The target is a DUF6950 domain-containing protein.

Target sequence: MNRFRIVEATLARELAKPYAYGSADCFMLGCAFVDALTGSSLAGTYRGAYRTLAGAQRALRRRGHTSLVGFFAAELGQEPKGGAEARLGDLVILHLADGAEHVGVCLGARFVTKTERGRSDKGLADTIAAFHLG

Starting nanobody, numbered sequentially along the chain: QVQLVESGGGLVQSGDSLRLSCTASGRTVSFSLMGWYRQAPGKRRELVADILGAVSAQYADSVKGRFTISRDNTKDTVYLQMNSLKPEDTAVYYCNAWSLREQKDYWGKGTQVTVSS

This is the structural model for those sequences.
């Protein structure tokens, strides 16, 4: 299956799920893309490891990280890149109006994440970091 | 060449329903995102609703609960069911489709919706 079809299928599947911390949140969206494009098992590793935002933050700190940028840099073995370097299907970290980091995916000129309110579409100006997948 | 053709607009009374449809022709690419924007006189074009794939819809706050977007399984036709129409819904409604592969937006010519008191 080519990269375009993998990205479309993964995004459709993850966005169809009702938002739920630890199973269908923005972090799990990111894990699903890492798994789909690199063959990893991150979604399986972290599913159910937390059930709230606070639980997610504690789980991150327990693994030695204070940010999602730091976590994914370590997990992927990559220096973070700027959003302008993101390609189709790459993982991005976004700064949203709530002041928090959110995990998203690059669709080219568009960036997509999910929130408790549903799909949120963002642009380059909202990106903090990007990571190449696959 | 891709062309988006809207239909279903018209003049209706407040409280009525309309269903817009938009069909893409000249299918050389698939569309990841399809949706509807509207523009009233003297205002900026605004998103009304869009749908990613066949299931991930989003809506402007002003139309939530009244409008429903849907898309057929072939993903070449998108519909907007507009219920409980209000005079402030009066606008030209434009179909939009975005191609992931081309990184390009396509726009229809628009269809007028007028809601009288």
């Amino acid at each position: 299956m080519n990269r375009f079809r993998i990205v479309e299928a993964t995004l459709a599947r993850e966005l169809a799920k009702p938002y739920a911390y630890g199973s269908a949140d923005c972090f799990m969206l990111g894990c699903a893309f890492v798994d789909a494009l690199t063959g990893s098992s991150l979604a399986g590793t972290y599913r159910g490891a937390y059930r709230t935002l606070a639980g997610a933050q504690r789980a991150l700190r327990r693994r030695g990280h204070t940010s999602l940028v730091g976590f994914f840099a370590a997990e992927l073995g990559q220096e973070p890149k700027g959003g302008a370097e993101a390609r189709l299907g790459d993982l991005v970290i976004l700064h949203l109006a709530d002041g928090a980091e959110h995990v998203g995916v690059c669709l080219g000129a568009r960036f997509v994440t999910k929130t408790e309110r549903g799909r949120s579409d963002k642009g380059l100006a909202d990106t903090i970091a990007a990571f190449h997948l696959g | 060449q891709v062309q988006l053709v809207e239909s279903g607009g018209g003049l209706v009374q407040s409280g009525d329903s309309l269903r817009l449809s938009c069909t893409a022709s000249g299918r050389t690419v698939s569309f990841s995102l399809m949706g509807w924007y509207r523009q009233a006189p003297g205002k900026r074009r605004e998103l009304v609703a869009d749908i990613l794939g066949a299931v991930s819809a989003q809506y402007a706050d002003s139309v939530k609960g009244r409008f429903t977007i849907s898309r057929d399984n072939t993903k070449d036709t998108v519909y907007l069911q507009m219920n409980s129409l209000k005079p402030e819904d009066t606008a030209v409604y434009y179909c939009n489709a975005w191609s992931l592969r081309e990184q390009k937006d396509y726009w229809g010519k628009g269809t007028q919706v007028t809601v009288s008191s």

Every structure and every effect on binding we look at here is a computed prediction, and none has been measured at the bench.

## Step 1: L33I

We begin in the binder's CDR1 with L33I. The leucine only grazes the target's R110 and R119. With isoleucine in its place, the binder is predicted to bind the target as before.

I33 does settle against target R110, but moving a branch on a side chain at the fringe of the interface seems to count for little. The starting design remains our best so far, which we will call the incumbent.

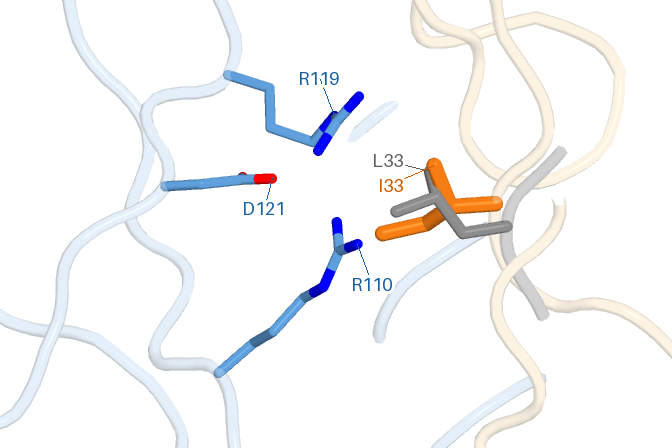
L33I beside target R110, R119 and D121, with the old side chain in gray, the new one in orange and target residues in blue. Each close-up shows one of several predicted models, with close polar atoms joined by dashes; the text counts only contacts that most of the models share.

## Step 2: A54G and Q58R

Now two edits in CDR2, A54G and Q58R. A54 has no lasting contact with the target, while Q58 lies against target R119 and hydrogen-bonds to D121. Against the target, this variant is predicted to perform better than the incumbent.

G54 is still out of contact. R58 keeps the packing on R119 and forms a salt bridge with D121, although it brings positive charge near the target's R110 and R119. Nearby, binder L52 picks up target L15 and V112, and binder V55 picks up A12. The salt bridge and the extra packing are plausible reasons, but we cannot divide the credit between the edits. Both are carried forward.

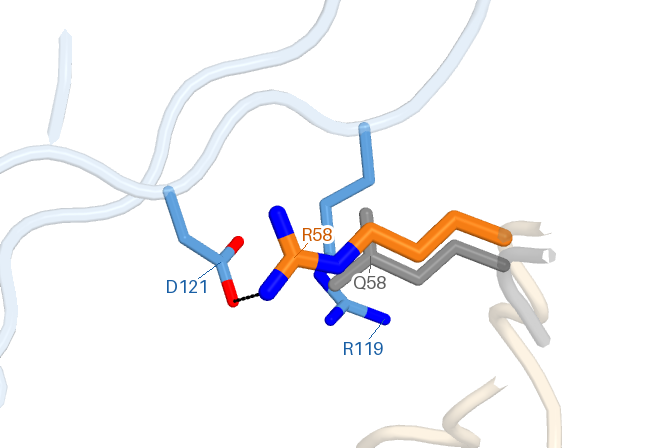
Q58R with target R119 and D121.

## Step 3: L100Y and D105Q

Over to CDR3, with L100Y and D105Q. L100 nestles among target F4, E8, L88 and L107, and D105 makes a salt bridge with target R110. With these edits on the binder, predicted binding is sharply down against the incumbent.

The variant cannot be placed reliably on the target, so we have no new contacts to read. Tyrosine may be too large for the leucine's niche, and glutamine gives up a charge pair, but this step cannot separate the two. We keep neither.

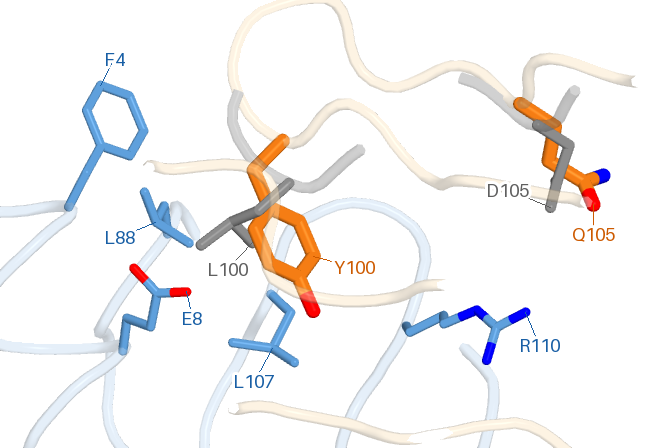
L100Y and D105Q with target F4, E8, L88, L107 and R110.

## Step 4: R58P

R58P replaces the arginine that rests on target R119 and pairs with D121. The edit leaves us with a weaker binder in the prediction.

P58 touches target G118 and R119, but the salt bridge is gone. So are the contacts of binder L52 with L15 and V112, and of binder V55 with A12. Proline offers an aspartate no charge to pair with, and its constrained backbone may also disturb the rest of CDR2. R58 stays.

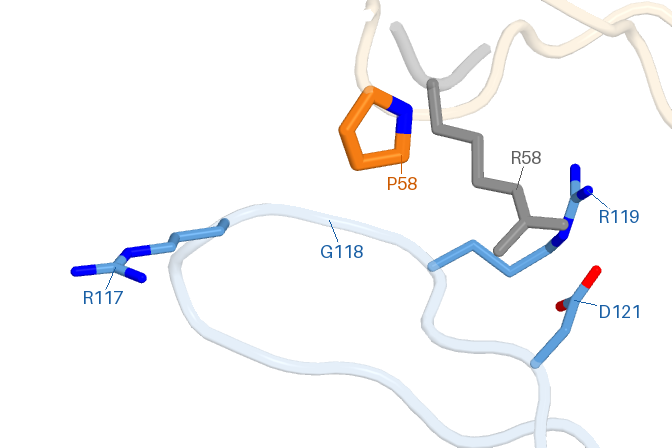
R58P with target R117, G118, R119 and D121.

## Step 5: G53L

Next is G53L, in CDR2. The glycine, having no side chain, only brushes target A12. Set against the incumbent, the variant's computed binding is far superior.

L53 lies across E8, L11 and A12, on one face of a target helix. Binder L52 gives up L11, and binder V55 loses a contact with L15, but the trade is evidently worthwhile. The likely reason is that leucine buries helix surface that glycine leaves poorly covered, and it may steady the loop as well. G53L joins the incumbent.

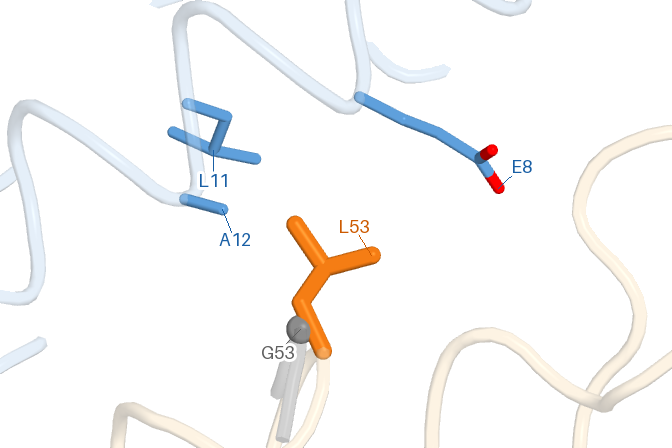
G53L with target E8, L11 and A12.

## Step 6: L52F and S56Y

What about two aromatic rings in CDR2, L52F and S56Y? L52 sits against target L15, V112 and R119. S56 touches L15 and hydrogen-bonds to R119, including through the backbone. Versus the incumbent, this variant is expected to be much the weaker binder.

F52 contacts target L11, A12 and L15, leaving V112 and R119. Y56 meets L15, G118 and R119 and hydrogen-bonds to the R119 backbone. Meanwhile binder L53 loses L11 and A12, and binder R58 no longer packs against D121. The phenylalanine appears to take over its neighbor's place on the helix, though the tyrosine may share the blame. Both edits are dropped.

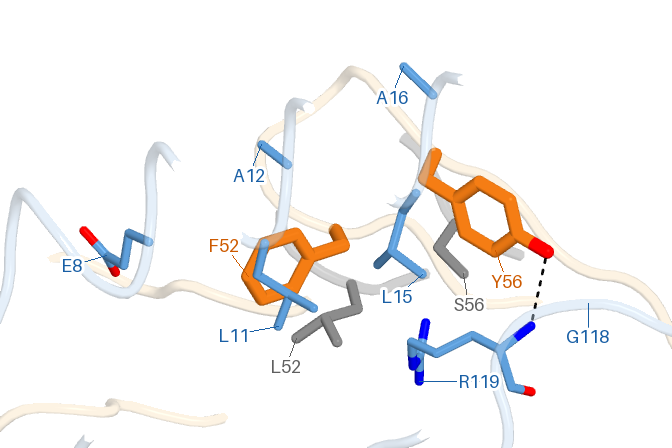
L52F and S56Y with target E8, L11, A12, L15, A16, G118 and R119.

## Step 7: L52W

L52W changes that same leucine on its own, the one touching target L15, V112 and R119. Once tryptophan goes in, the binder is predicted to hold the target more loosely.

W52 contacts target E8, L11, A12 and L107 and hydrogen-bonds to the E8 backbone, and binder S32 gains packing on E8. That sounds attractive, but notice that binder L53 again loses L11. A large ring at 52 seems to compete for surface that is already well covered, while abandoning the leucine's own partners. We keep L52.

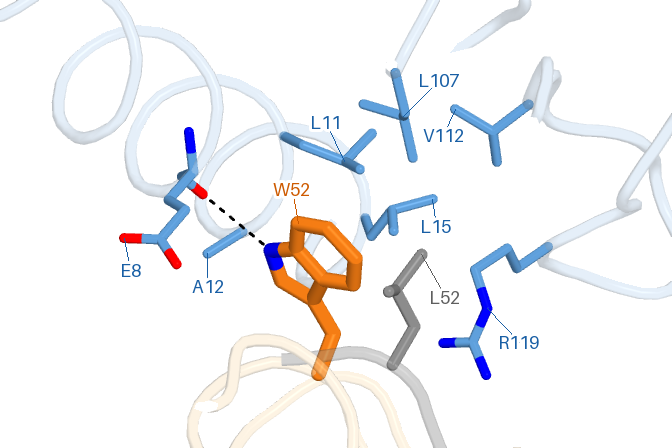
L52W with target E8, L11, A12, L15, L107, V112 and R119.

## Step 8: R58N and W98L

Here R58N in CDR2 comes with W98L in CDR3. R58 lies on target R119 and bridges to D121, and W98 leans on target R110. In the model, this variant performs far worse against the target than the incumbent.

N58 hardly reaches its old partners, and L98 touches L107 in place of R110. Other CDR3 contacts change too: binder R101 moves from target F4 to R5, and binder Q103 gains L88 but loses G108 and its hydrogen bond to the L107 backbone. Shortening either side chain could account for the loss, and neither edit is kept.

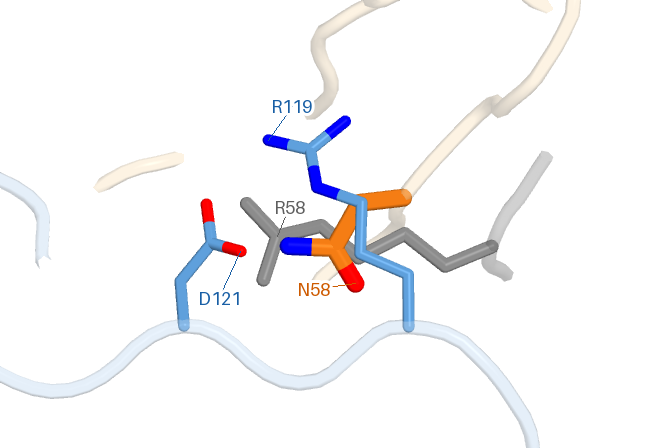
R58N with target R119 and D121.

## Step 9: S30R and F31I

Back in CDR1, we have S30R and F31I. Neither original residue touches the target consistently. With the pair on the binder, predicted binding is flat relative to the incumbent.

R30 reaches target E8 and forms a salt bridge, while I31 stays out of contact. But R30 also comes near the positive target R5, and binder S32 loses its hydrogen bond to E8. The gains and costs plausibly cancel, and the incumbent stands.

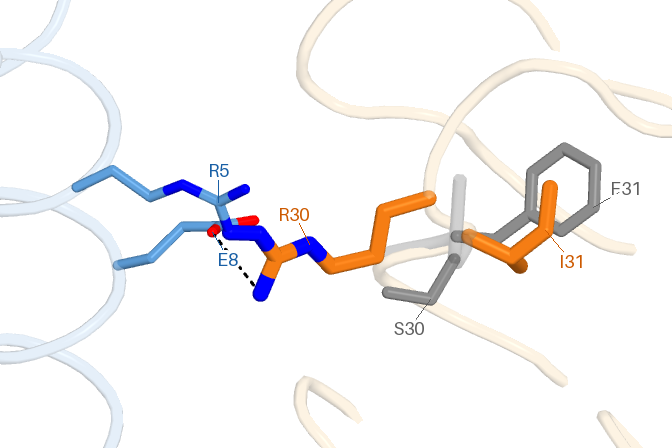
S30R and F31I with target R5 and E8.

## Step 10: V55G

V55G removes the CDR2 side chain that rests on target A12. By prediction, this leaves a much weaker binder.

G55 makes no persistent contact, and the binder shifts on the target. Binder L52 loses V112, and binder L53 loses E8 and L11. So the valine may do more than its modest contact suggests, bracing the loop in a way that flexible glycine cannot. V55 is retained.

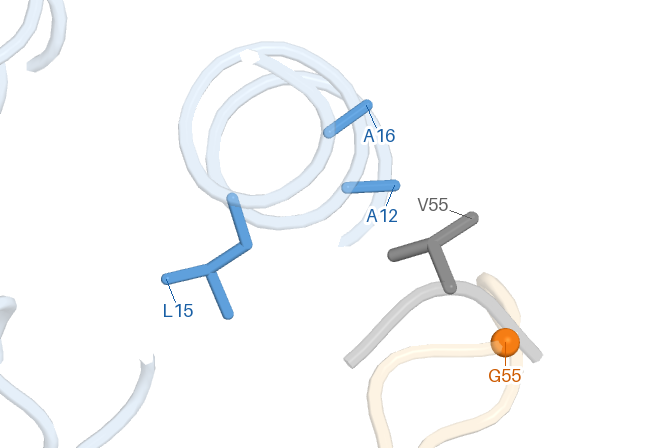
V55G with target A12, L15 and A16.

## Step 11: L33V and L52E

Now take L33V together with L52E. L33 just skims target R110 and R119, whereas L52 is tucked against L15, V112 and R119. Compared with the incumbent, the variant's modelled binding turns out far inferior.

No trustworthy arrangement of the complex emerges. You might imagine glutamate pairing with target R119, but it would also put a charge against the hydrophobic L15 and V112. That is the likelier problem, although L33V is not tested alone. We discard both.

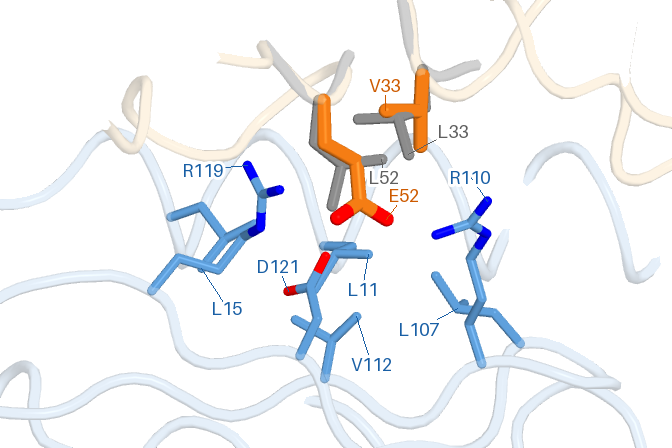
L52E and L33V, laid onto the earlier design's pose, with target L11, L15, L107, R110, V112, R119 and D121.

## Step 12: V55S

V55S puts a small polar side chain where valine meets target A12. Next to the incumbent, this variant is predicted to be the weaker binder.

S55 makes only glancing contact with A12. The penalty is milder than with glycine, perhaps because serine preserves more of the loop's shape while still lacking valine's nonpolar bulk. Valine stays.

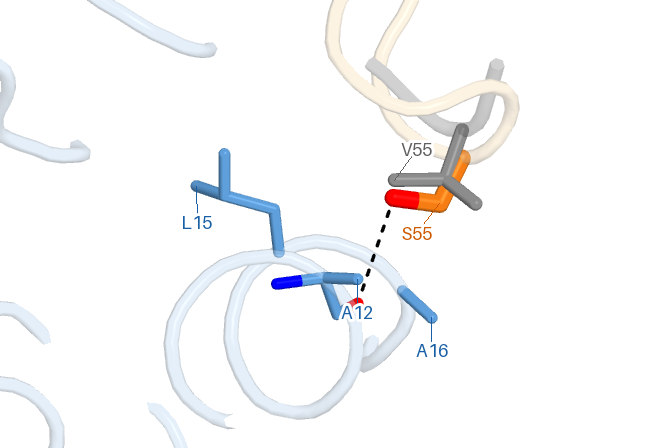
V55S with target A12, L15 and A16.

## Step 13: L53R

Consider L53R. The leucine covers target E8, L11 and A12, so it has both an acidic partner and nonpolar ones. With arginine there, the binder is expected to bind far more loosely.

R53 does make a salt bridge with E8, and it still touches A12. It lets go of L11, however, which binder L52 takes up again. An exposed charge pair is apparently a poor substitute for leucine's hydrophobic fit, and the incumbent is unchanged.

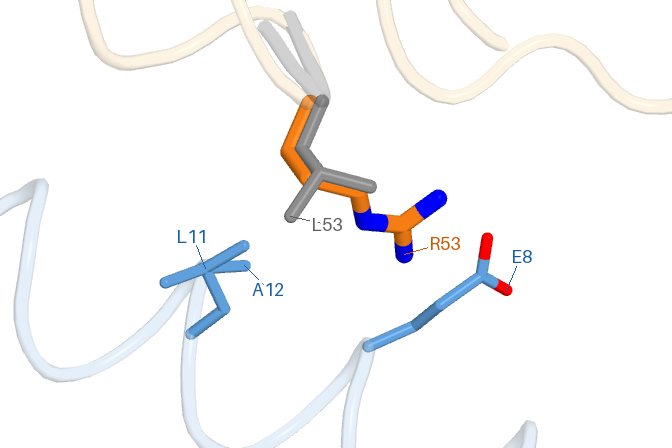
L53R with target E8, L11 and A12.

## Step 14: L53S and R58Y

This step combines L53S and R58Y. L53 faces the target helix at E8, L11 and A12, and R58 faces the target strand at R119 and D121. The variant's predicted performance against the target is far worse than the incumbent's.

Its placement is too uncertain for us to read contacts. Serine presumably covers little of the helix, and tyrosine cannot form the salt bridge, so two supports may be going at once. Neither edit goes forward.

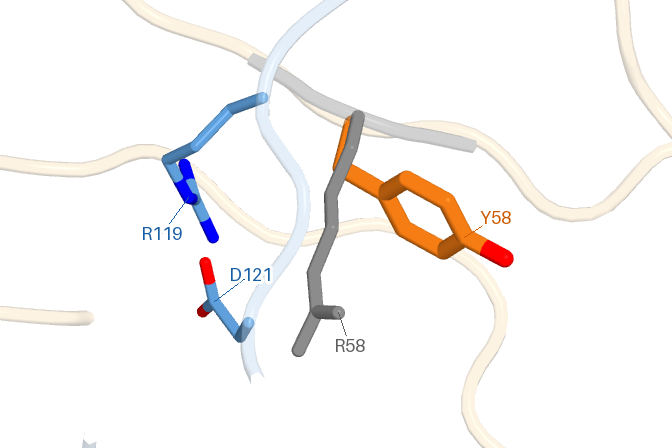
R58Y, laid onto the earlier design's pose, with target R119 and D121.

## Step 15: D50M

D50M changes a CDR2 aspartate with mixed surroundings: it forms a salt bridge with target R119 but sits close to the negative D121. With methionine on the binder, computed binding is steeply down from the incumbent.

Again there is no dependable structure to inspect. Since this is a single edit, though, the effect belongs to position 50. The pairing with R119 probably matters much more than any repulsion from D121. We keep D50.

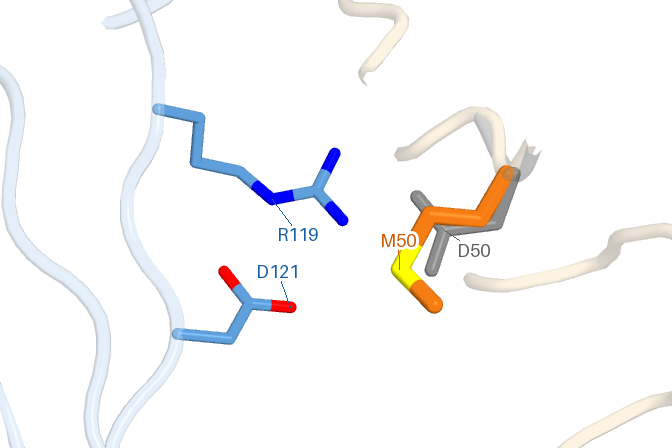
D50M, laid onto the earlier design's pose, with target R119 and D121.

## Step 16: L100I and D105H

We return to CDR3 for L100I and D105H. Recall that L100 contacts target F4, E8, L88 and L107, and D105 pairs with R110. These edits leave a binder that is predicted to be about equally good.

I100 holds on to F4, E8 and L107 but not L88, and H105 scarcely meets R110. A similarly sized aliphatic residue seems to serve at 100, and the salt bridge looks dispensable, unless the edits offset each other. With no gain, the incumbent stays.

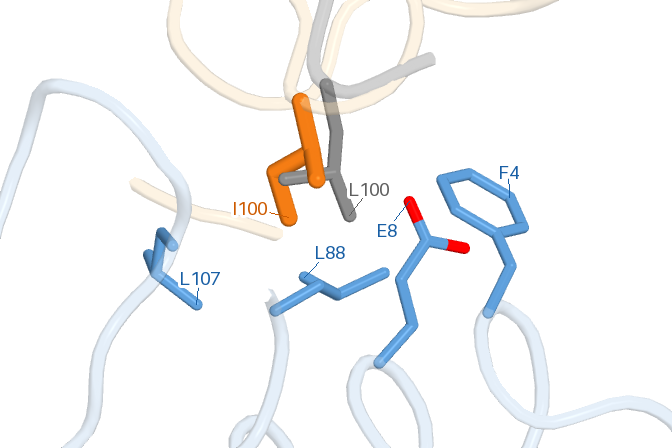
L100I with target F4, E8, L88 and L107.

## Step 17: L53D

L53D swaps the leucine on target E8, L11 and A12 for an acid of similar shape. When we set this variant against the incumbent, its predicted binding is far inferior.

D53 retains only A12. A carboxylate is a poor partner for target L11 and is probably repelled by E8. Both charges have now fared badly here, which points to a need for nonpolar surface. L53 remains.

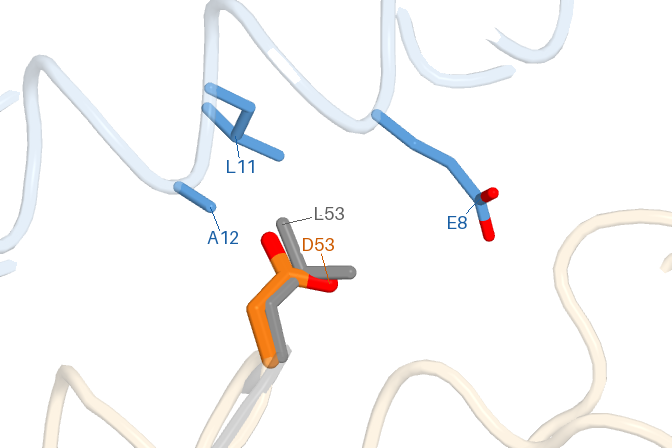
L53D with target E8, L11 and A12.

## Step 18: D105N

D105N takes the charge off the CDR3 aspartate that pairs with target R110, while keeping its size. Versus the incumbent, the variant is expected to be an equally good binder.

N105 is barely in contact with R110, so that salt bridge appears to add little. Looking back, this makes L100Y the likelier cause of the drop in step 3. The edit is not taken up.

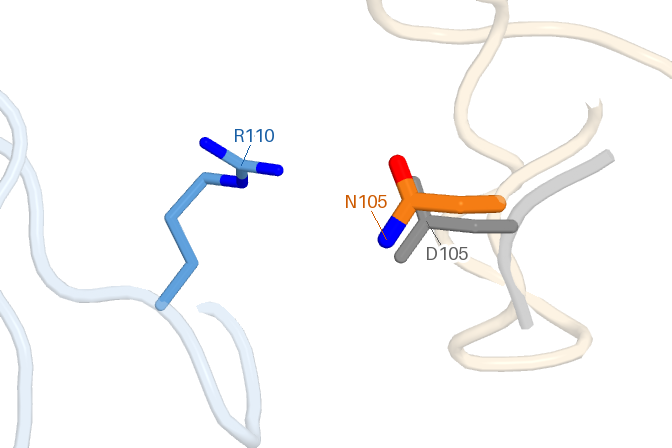
D105N with target R110.

## What this target wants

The best design overall carries G53L, A54G and Q58R. It is predicted to bind far better than the starting nanobody, and its interface is modelled with confidence.

Its sequence: QVQLVESGGGLVQSGDSLRLSCTASGRTVSFSLMGWYRQAPGKRRELVADILLGVSARYADSVKGRFTISRDNTKDTVYLQMNSLKPEDTAVYYCNAWSLREQKDYWGKGTQVTVSS

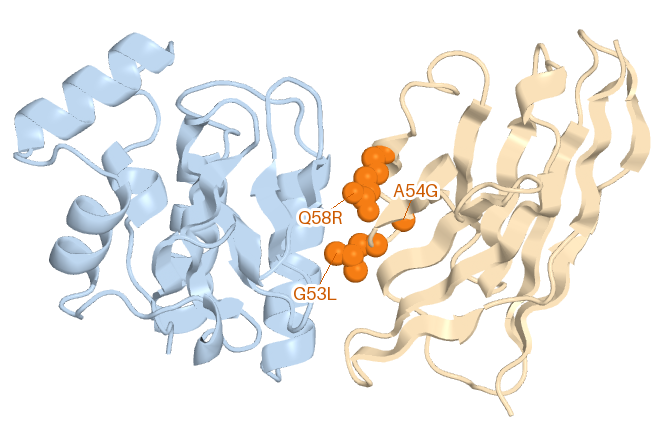
The whole final complex, with the target in pale blue, the binder in pale orange and the side chains that differ from the start as orange spheres.

So what do the predictions favor? First, aliphatic side chains in CDR2 against the target's helix and the neighboring strands. Leucine at binder position 53, covering target E8, L11 and A12, is the clearest single gain. It works alongside leucine at 52, on L15, V112 and R119, and valine at 55, on A12.

Second, they favor complementary charges along the target strand, with binder D50 opposite R119 and binder R58 opposite D121, though the arginine's gain is never separated from A54G. In CDR3 they favor a medium aliphatic residue at 100, against target F4 and L107. Binder S56, W98 and Q103 also sit in the interface, but none is tested alone. Binder positions 30, 31, 33 and 105 tolerate some change.

The things to avoid are charge at 53, big rings and probably charge at 52, glycine or serine at 55, proline at 58, loss of the acid at 50, and probably tyrosine at 100. And a new salt bridge is no guarantee of progress: neither of those made to target E8 improves predicted binding. On that helix, the predictions favor a well-fitted nonpolar side chain that leaves its neighbors room to pack.